Designing a minibinder against UPF0102 protein FXF36_12085

The target was UPF0102 protein FXF36_12085 from Lachnospiraceae, or possibly one domain of it. Its site consisted of a helix face with nonpolar and charged side chains, bordered by loops and the C-terminal tail.

Target sequence: MNNRKQGNDFEKIASEFLKKQGMTILKLNFYCKMGEVDIIARDGSYLVFIEVKYRKNTAKGSAAEAVNFNKMRKICRCADVYMMTNKCPPDTSVRFDVIAIEEGNLKHYKNAFEYIPVC

Starting binder, 70 residues: MKKKLKNIISNNIKMVRDVLGDNDEDFAEPYRRFEESGDDDPDDPLYQAAFRLLVLVYRIVRIIKSLRKR

The target helix presented R77, D80, V81, M83, M84 and T85. Around it lay K33 and M34, the loop from K87 to P90, and the tail residues Y115, V118 and C119. The binder approached mainly with helix 3, helped by helix 2 and its flanking loops. Every structure and every effect on binding described here was computed, not measured. Each mutant was made from, and compared with, the best design so far, called the working design.

1. The first mutant was A28→I + D40→N + K65→E. In the binder's loops, A28 had made a backbone hydrogen bond with target M84 and touched T85, while D40 had formed a salt bridge with target K33. K65, in helix 3, had touched target P90. The mutant was classified by prediction as strongly affinity-reducing. No reliable complex emerged. Neutralizing D40 and crowding position 28 were both possible causes.

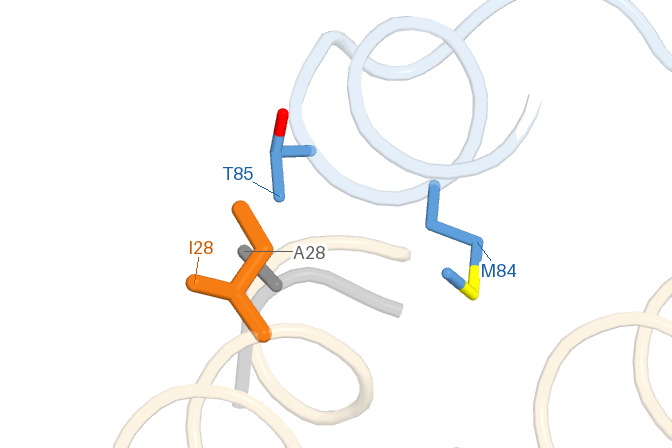
A28→I overlaid on the earlier pose near target M84 and T85, with the old side chain gray, the new one orange and target residues blue. Dashes in these pictures mark polar contacts in a single prediction; a bond that most other predictions lack is treated as absent in the text.

2. Next came D26→E + E35→L + R52→P. Loop residue D26 had paired with target K87, E35 in helix 2 with target K33, and R52 in helix 3 had rested on target V118. Introducing these changes sharply lowered predicted affinity. The binder could not be placed with confidence. Proline lacks the amide hydrogen that a helix needs and may have distorted helix 3, while leucine could not keep a salt bridge.

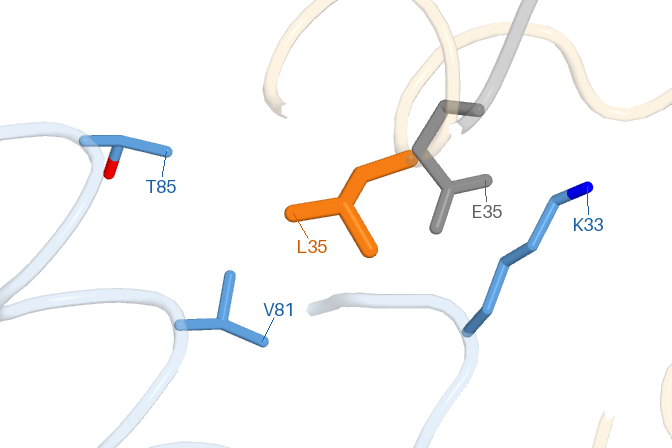
E35→L beside target K33, V81 and T85.

3. A28→F + R62→K altered the alanine beside target M84 and T85, and a helix 3 arginine that had hydrogen-bonded to the target backbone at P89, P90 and T92. Following these changes, modelled binding was greatly reduced. The pose was uncertain. Lysine offers fewer hydrogen-bond donors than arginine, and phenylalanine may have been too bulky for the loop.

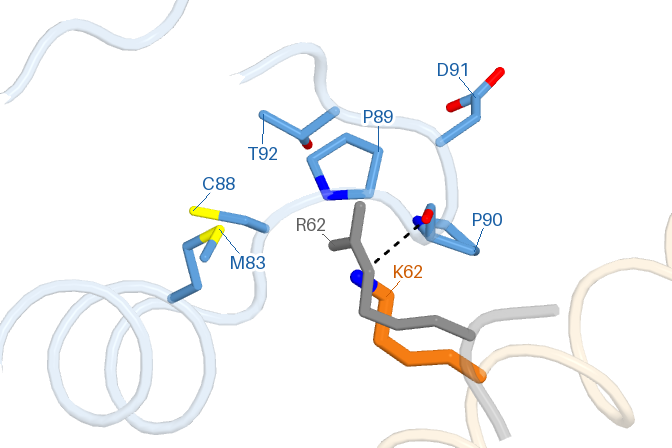
R62→K beside target M83 and the stretch from C88 to T92.

4. In F27→N + Y31→V + Y47→F, loop residue F27 had met target M84 through packing and a backbone hydrogen bond. Y31 in helix 2 had covered target V81, M84 and T85, and Y47 in helix 3 had touched target M34. This was a predicted regression from the working design. No dependable pose resulted. Valine may have covered the target helix less well than tyrosine, but its effect was not isolated.

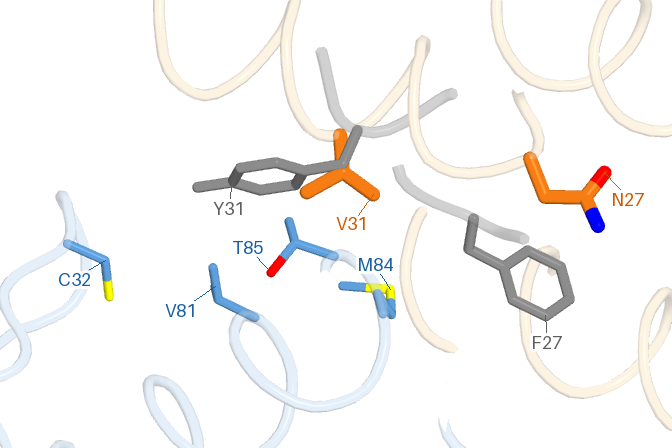
Y31→V and F27→N with target C32, V81, M84 and T85.

5. F27→N + D39→L changed the loop phenylalanine lying against target M84 and a loop aspartate with no steady partner. The computed classification was affinity-enhancing, and this mutant became the working design. N27 made no lasting contact, and L39 only grazed target K33. Elsewhere, binder F51 gained packing on target D80, R52 on target C119, and R62 a hydrogen bond to the target K87 backbone. Binder A28 and Y58 lost their hydrogen bonds to the target backbone, and D26 its packing on target K87. The benefit may have come from a resettling of helix 3, since the new side chains' own contacts did not explain it.

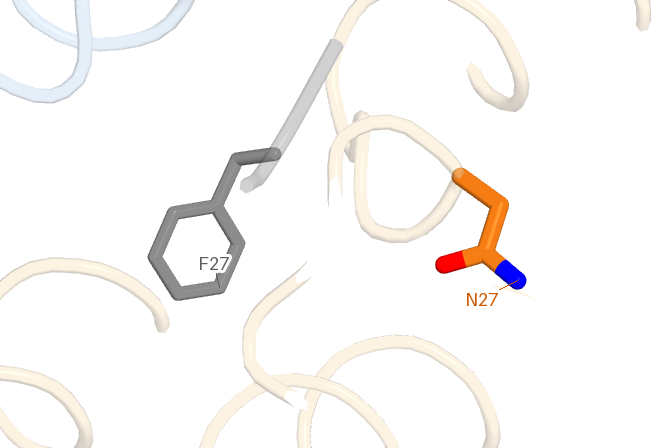
F27→N with the two binders superposed and no target residue close enough to draw.

6. In A28→Y + V55→R, A28 had only brushed target K87, whereas V55 in helix 3 had nestled among target D80, M84 and V118. Introducing the pair lowered expected affinity by a wide margin. No trustworthy pose was found. Arginine could in principle pair with target D80, but a long, charged side chain probably fitted this largely nonpolar spot poorly. The tyrosine may also have contributed.

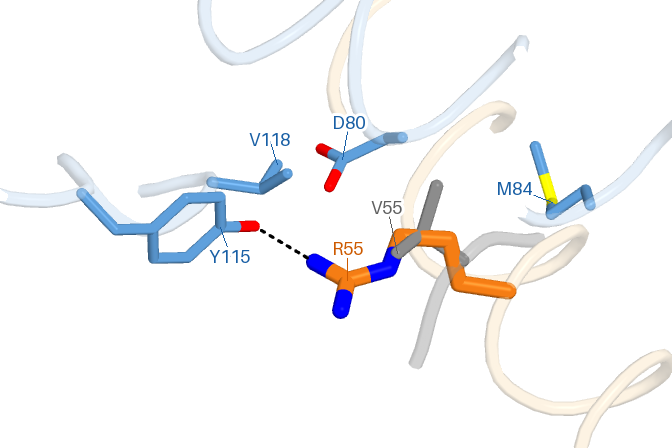
V55→R among target D80, M84, Y115 and V118.

7. E25→R + R59→E reversed two charges. Loop residue E25 had lightly touched target K87, and R59 in helix 3 had made a salt bridge with target D80 and a hydrogen bond to Y115. Following the reversals, predicted binding was reduced. Neither new residue held a steady contact. Binder Y31 gained packing on target M84, but R52 and R62 lost their recently gained contacts. Each change put like charges near each other, so repulsion was a plausible cause.

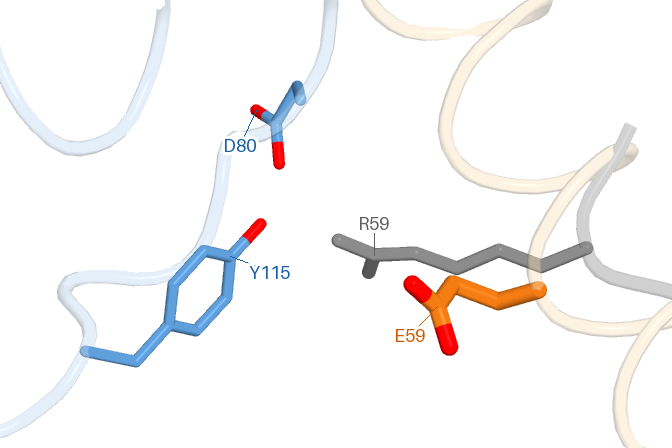
R59→E beside target D80 and Y115.

8. A28→W + E29→D changed adjacent loop residues, of which A28 had skimmed target K87 and E29 had no regular partner. The mutant fell behind the working design in the prediction. W28 made a backbone hydrogen bond with target K87, and D29 just reached target T85. These contacts did not explain the loss, although every mutant so far that enlarged A28 had fared poorly.

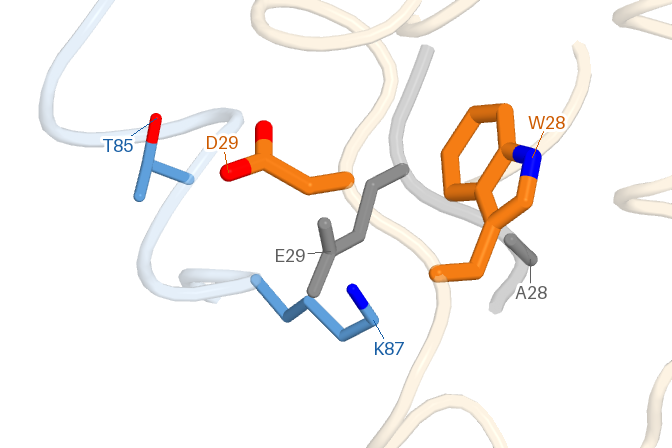
A28→W and E29→D near target T85 and K87.

9. F51→E + L54→F lay in helix 3. F51 had spanned target M34, R77, D80, V81 and M84, and L54 had leaned on target M84. The prediction classed this mutant as strongly affinity-reducing. Its placement was unreliable. Burying a carboxylate beside target D80 was probably costly, and a ring at position 54 may have added crowding.

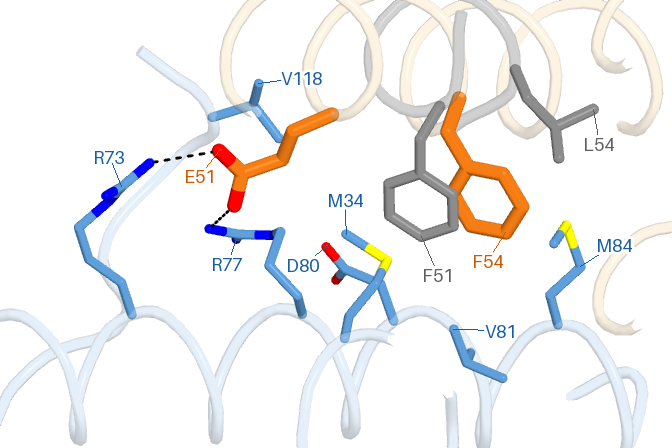
F51→E and L54→F with target residues including M34, R77, D80, V81 and M84.

10. N27→F + E29→D + L56→I changed two loop residues without steady contacts and a helix 3 leucine that had touched target V118. Introducing them greatly raised predicted affinity, and the mutant became the working design. The restored F27 now lay against target K87 and made a backbone hydrogen bond with it. D29 packed against and hydrogen-bonded to target T85, binder P30 reached target M84, and I56 stayed on target V118. A better-seated loop was the likely reason. No single change could be credited, since F27 had been present at the start and D29 had appeared in mutant 8.

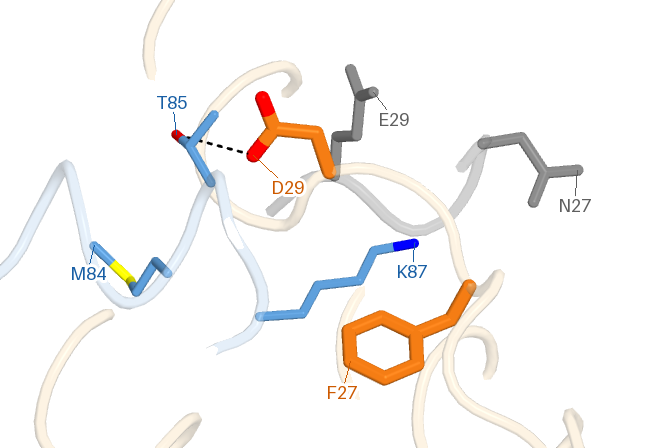
N27→F and E29→D, with the binders superposed, beside target M84, T85 and K87.

11. In D26→E + F27→D + R52→P, D26 had grazed target K87 and F27 had packed against it, while R52 had touched target V118 and C119 and bonded to the V118 backbone. Following these changes, computed binding was much reduced. No convincing complex formed. Proline may again have disturbed helix 3, and aspartate was unlikely to replace the ring's packing.

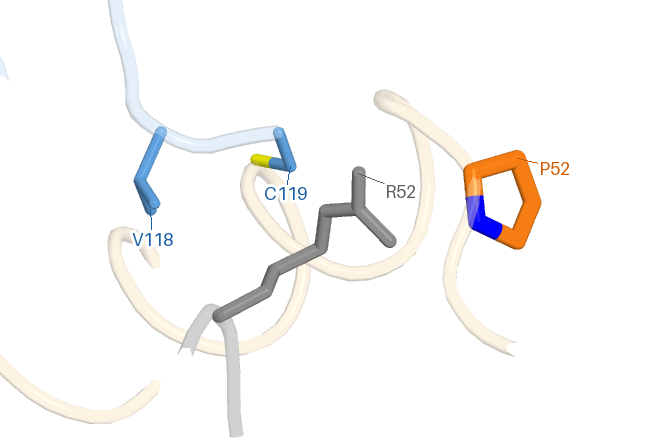
R52→P overlaid on the earlier pose beside target V118 and C119.

12. E25→W + Y47→V replaced a loop glutamate that had made a backbone hydrogen bond with target K87 and the helix 3 tyrosine covering target K33 and M34. This was a large predicted regression from the working design. Neither new residue kept a steady contact. Binder F34 engaged target K33 and binder Y31 reached target T85, but F27 lost its packing on target K87 and D29 let go of target T85. The losses at both edges of the site apparently outweighed the new contacts.

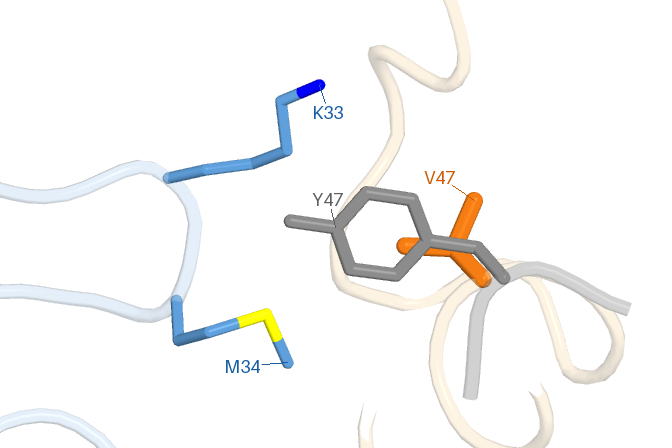
Y47→V beside target K33 and M34.

13. In D29→L + P30→I + R62→Y, D29 had bonded to target T85, P30 had touched target M84, and R62 had bonded to the target C88 backbone while resting on P90. The modelled classification was strongly affinity-reducing. L29 and I30 made no steady contacts, and binder E25 and F27 lost their hold on target K87. Y62 lay on target P89 and P90, and binder Y31, E35 and Y58 gained contacts, but these probably could not make up for the released loop.

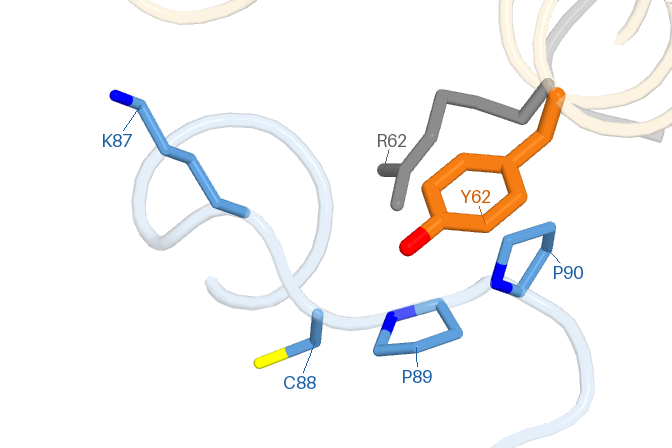
R62→Y beside target K87, C88, P89 and P90.

14. P42→Q + I56→S changed a loop proline lying on target K33 and the helix 3 isoleucine lying on target V118. Introducing them markedly lowered expected affinity. The pose was unresolved. Glutamine may have loosened the loop, and serine offered little nonpolar surface to the target's tail.

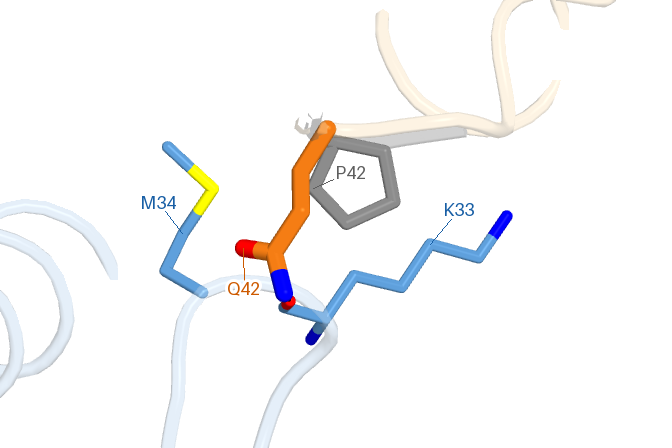
P42→Q near target K33 and M34.

15. In F27→H + V55→A, F27 had engaged target K87, and V55 had filled the space among target D80, M84 and V118. Following these changes, predicted binding was reduced. H27 kept the phenylalanine's contacts, but A55 scarcely reached target M84 and V118. Binder R59 traded its bonds with target D80 and Y115 for one to the P90 backbone, and binder I63 settled on target P90. This pointed to underfilling at position 55, without clearing the histidine.

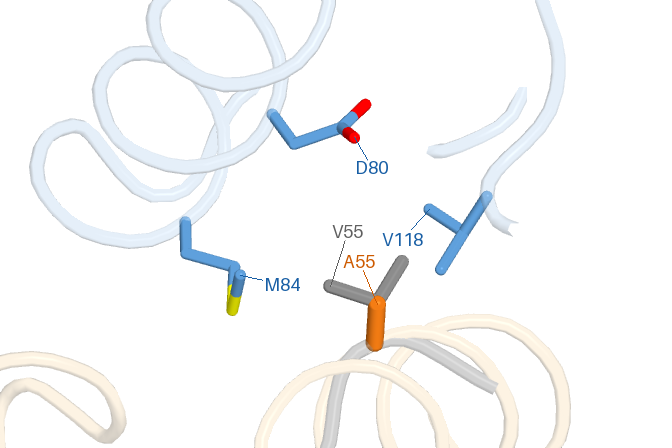
V55→A among target D80, M84 and V118.

16. F51→A + R62→I + I63→K lay along helix 3. F51 had bridged target M34 and the target helix, R62 had held target C88 and P90, and I63 had brushed target P90. The mutant was predicted to fall far behind the working design. It had no reliable pose. Alanine probably left a gap where the ring had been, and isoleucine could not supply arginine's side-chain hydrogen bond.

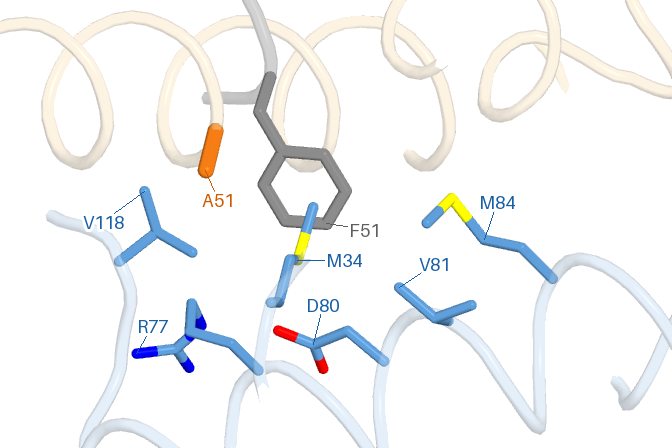
F51→A with target M34, R77, D80, V81, M84 and V118.

17. F27→Y + R52→W + R59→I changed the loop ring on target K87, the helix 3 arginine on target V118 and C119, and the one bonded to target D80 and Y115. The predicted classification was strongly affinity-reducing. The binding arrangement remained uncertain. Removing both arginines probably cost helix 3 its polar links to target D80 and the tail.

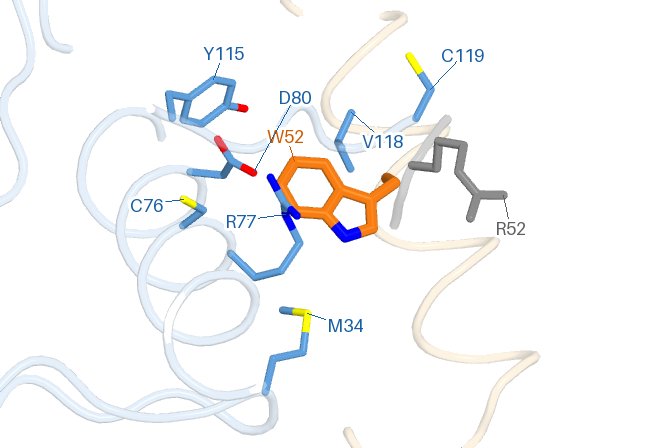
R52→W overlaid on the earlier pose, with target residues including D80, Y115, V118 and C119.

The best design overall was mutant 10, predicted to bind far better than the start and modelled with a confident interface. It carried E29→D + D39→L + L56→I, with position 27 back to phenylalanine.

Final binder: MKKKLKNIISNNIKMVRDVLGDNDEDFADPYRRFEESGLDDPDDPLYQAAFRLLVIVYRIVRIIKSLRKR

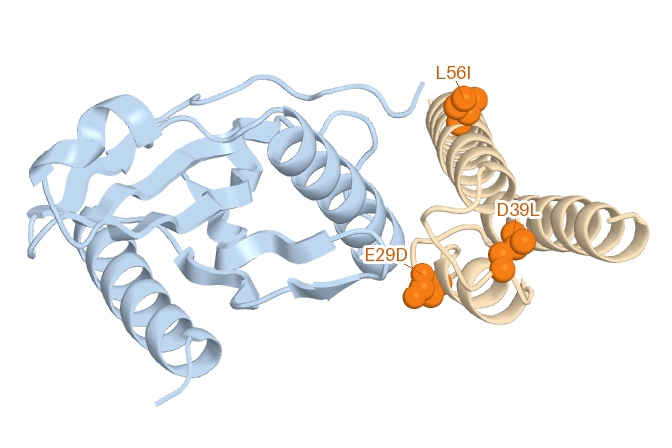
The final complex, with the target pale blue, the binder pale orange and side chains that differ from the start as orange spheres.

Because every mutant combined changes, the preferences at single positions remained inferences. The predictions favored a nonpolar center on binder helix 3: an aromatic F51 across target M34 and the target helix, a compact V55 between target M84 and V118, L54 and Y58 on target M84, and an aliphatic residue at 56 on target V118. Around this center they favored arginines, with R52 on the target's tail, R59 on target D80 and Y115, and R62 on the target backbone near P90.

At one edge, the predictions favored a closely seated binder loop, with a ring at 27 against target K87, a short hydrogen-bonding side chain at 29 for target T85, and P30 and the neighboring Y31 on target M84 and V81. At the other, they favored an acidic D40, with P42 and Y47, around target K33. They disfavored mutants that put proline in helix 3, placed a charge at 51 or 55, shrank the nonpolar contacts, enlarged A28 or replaced the interface arginines.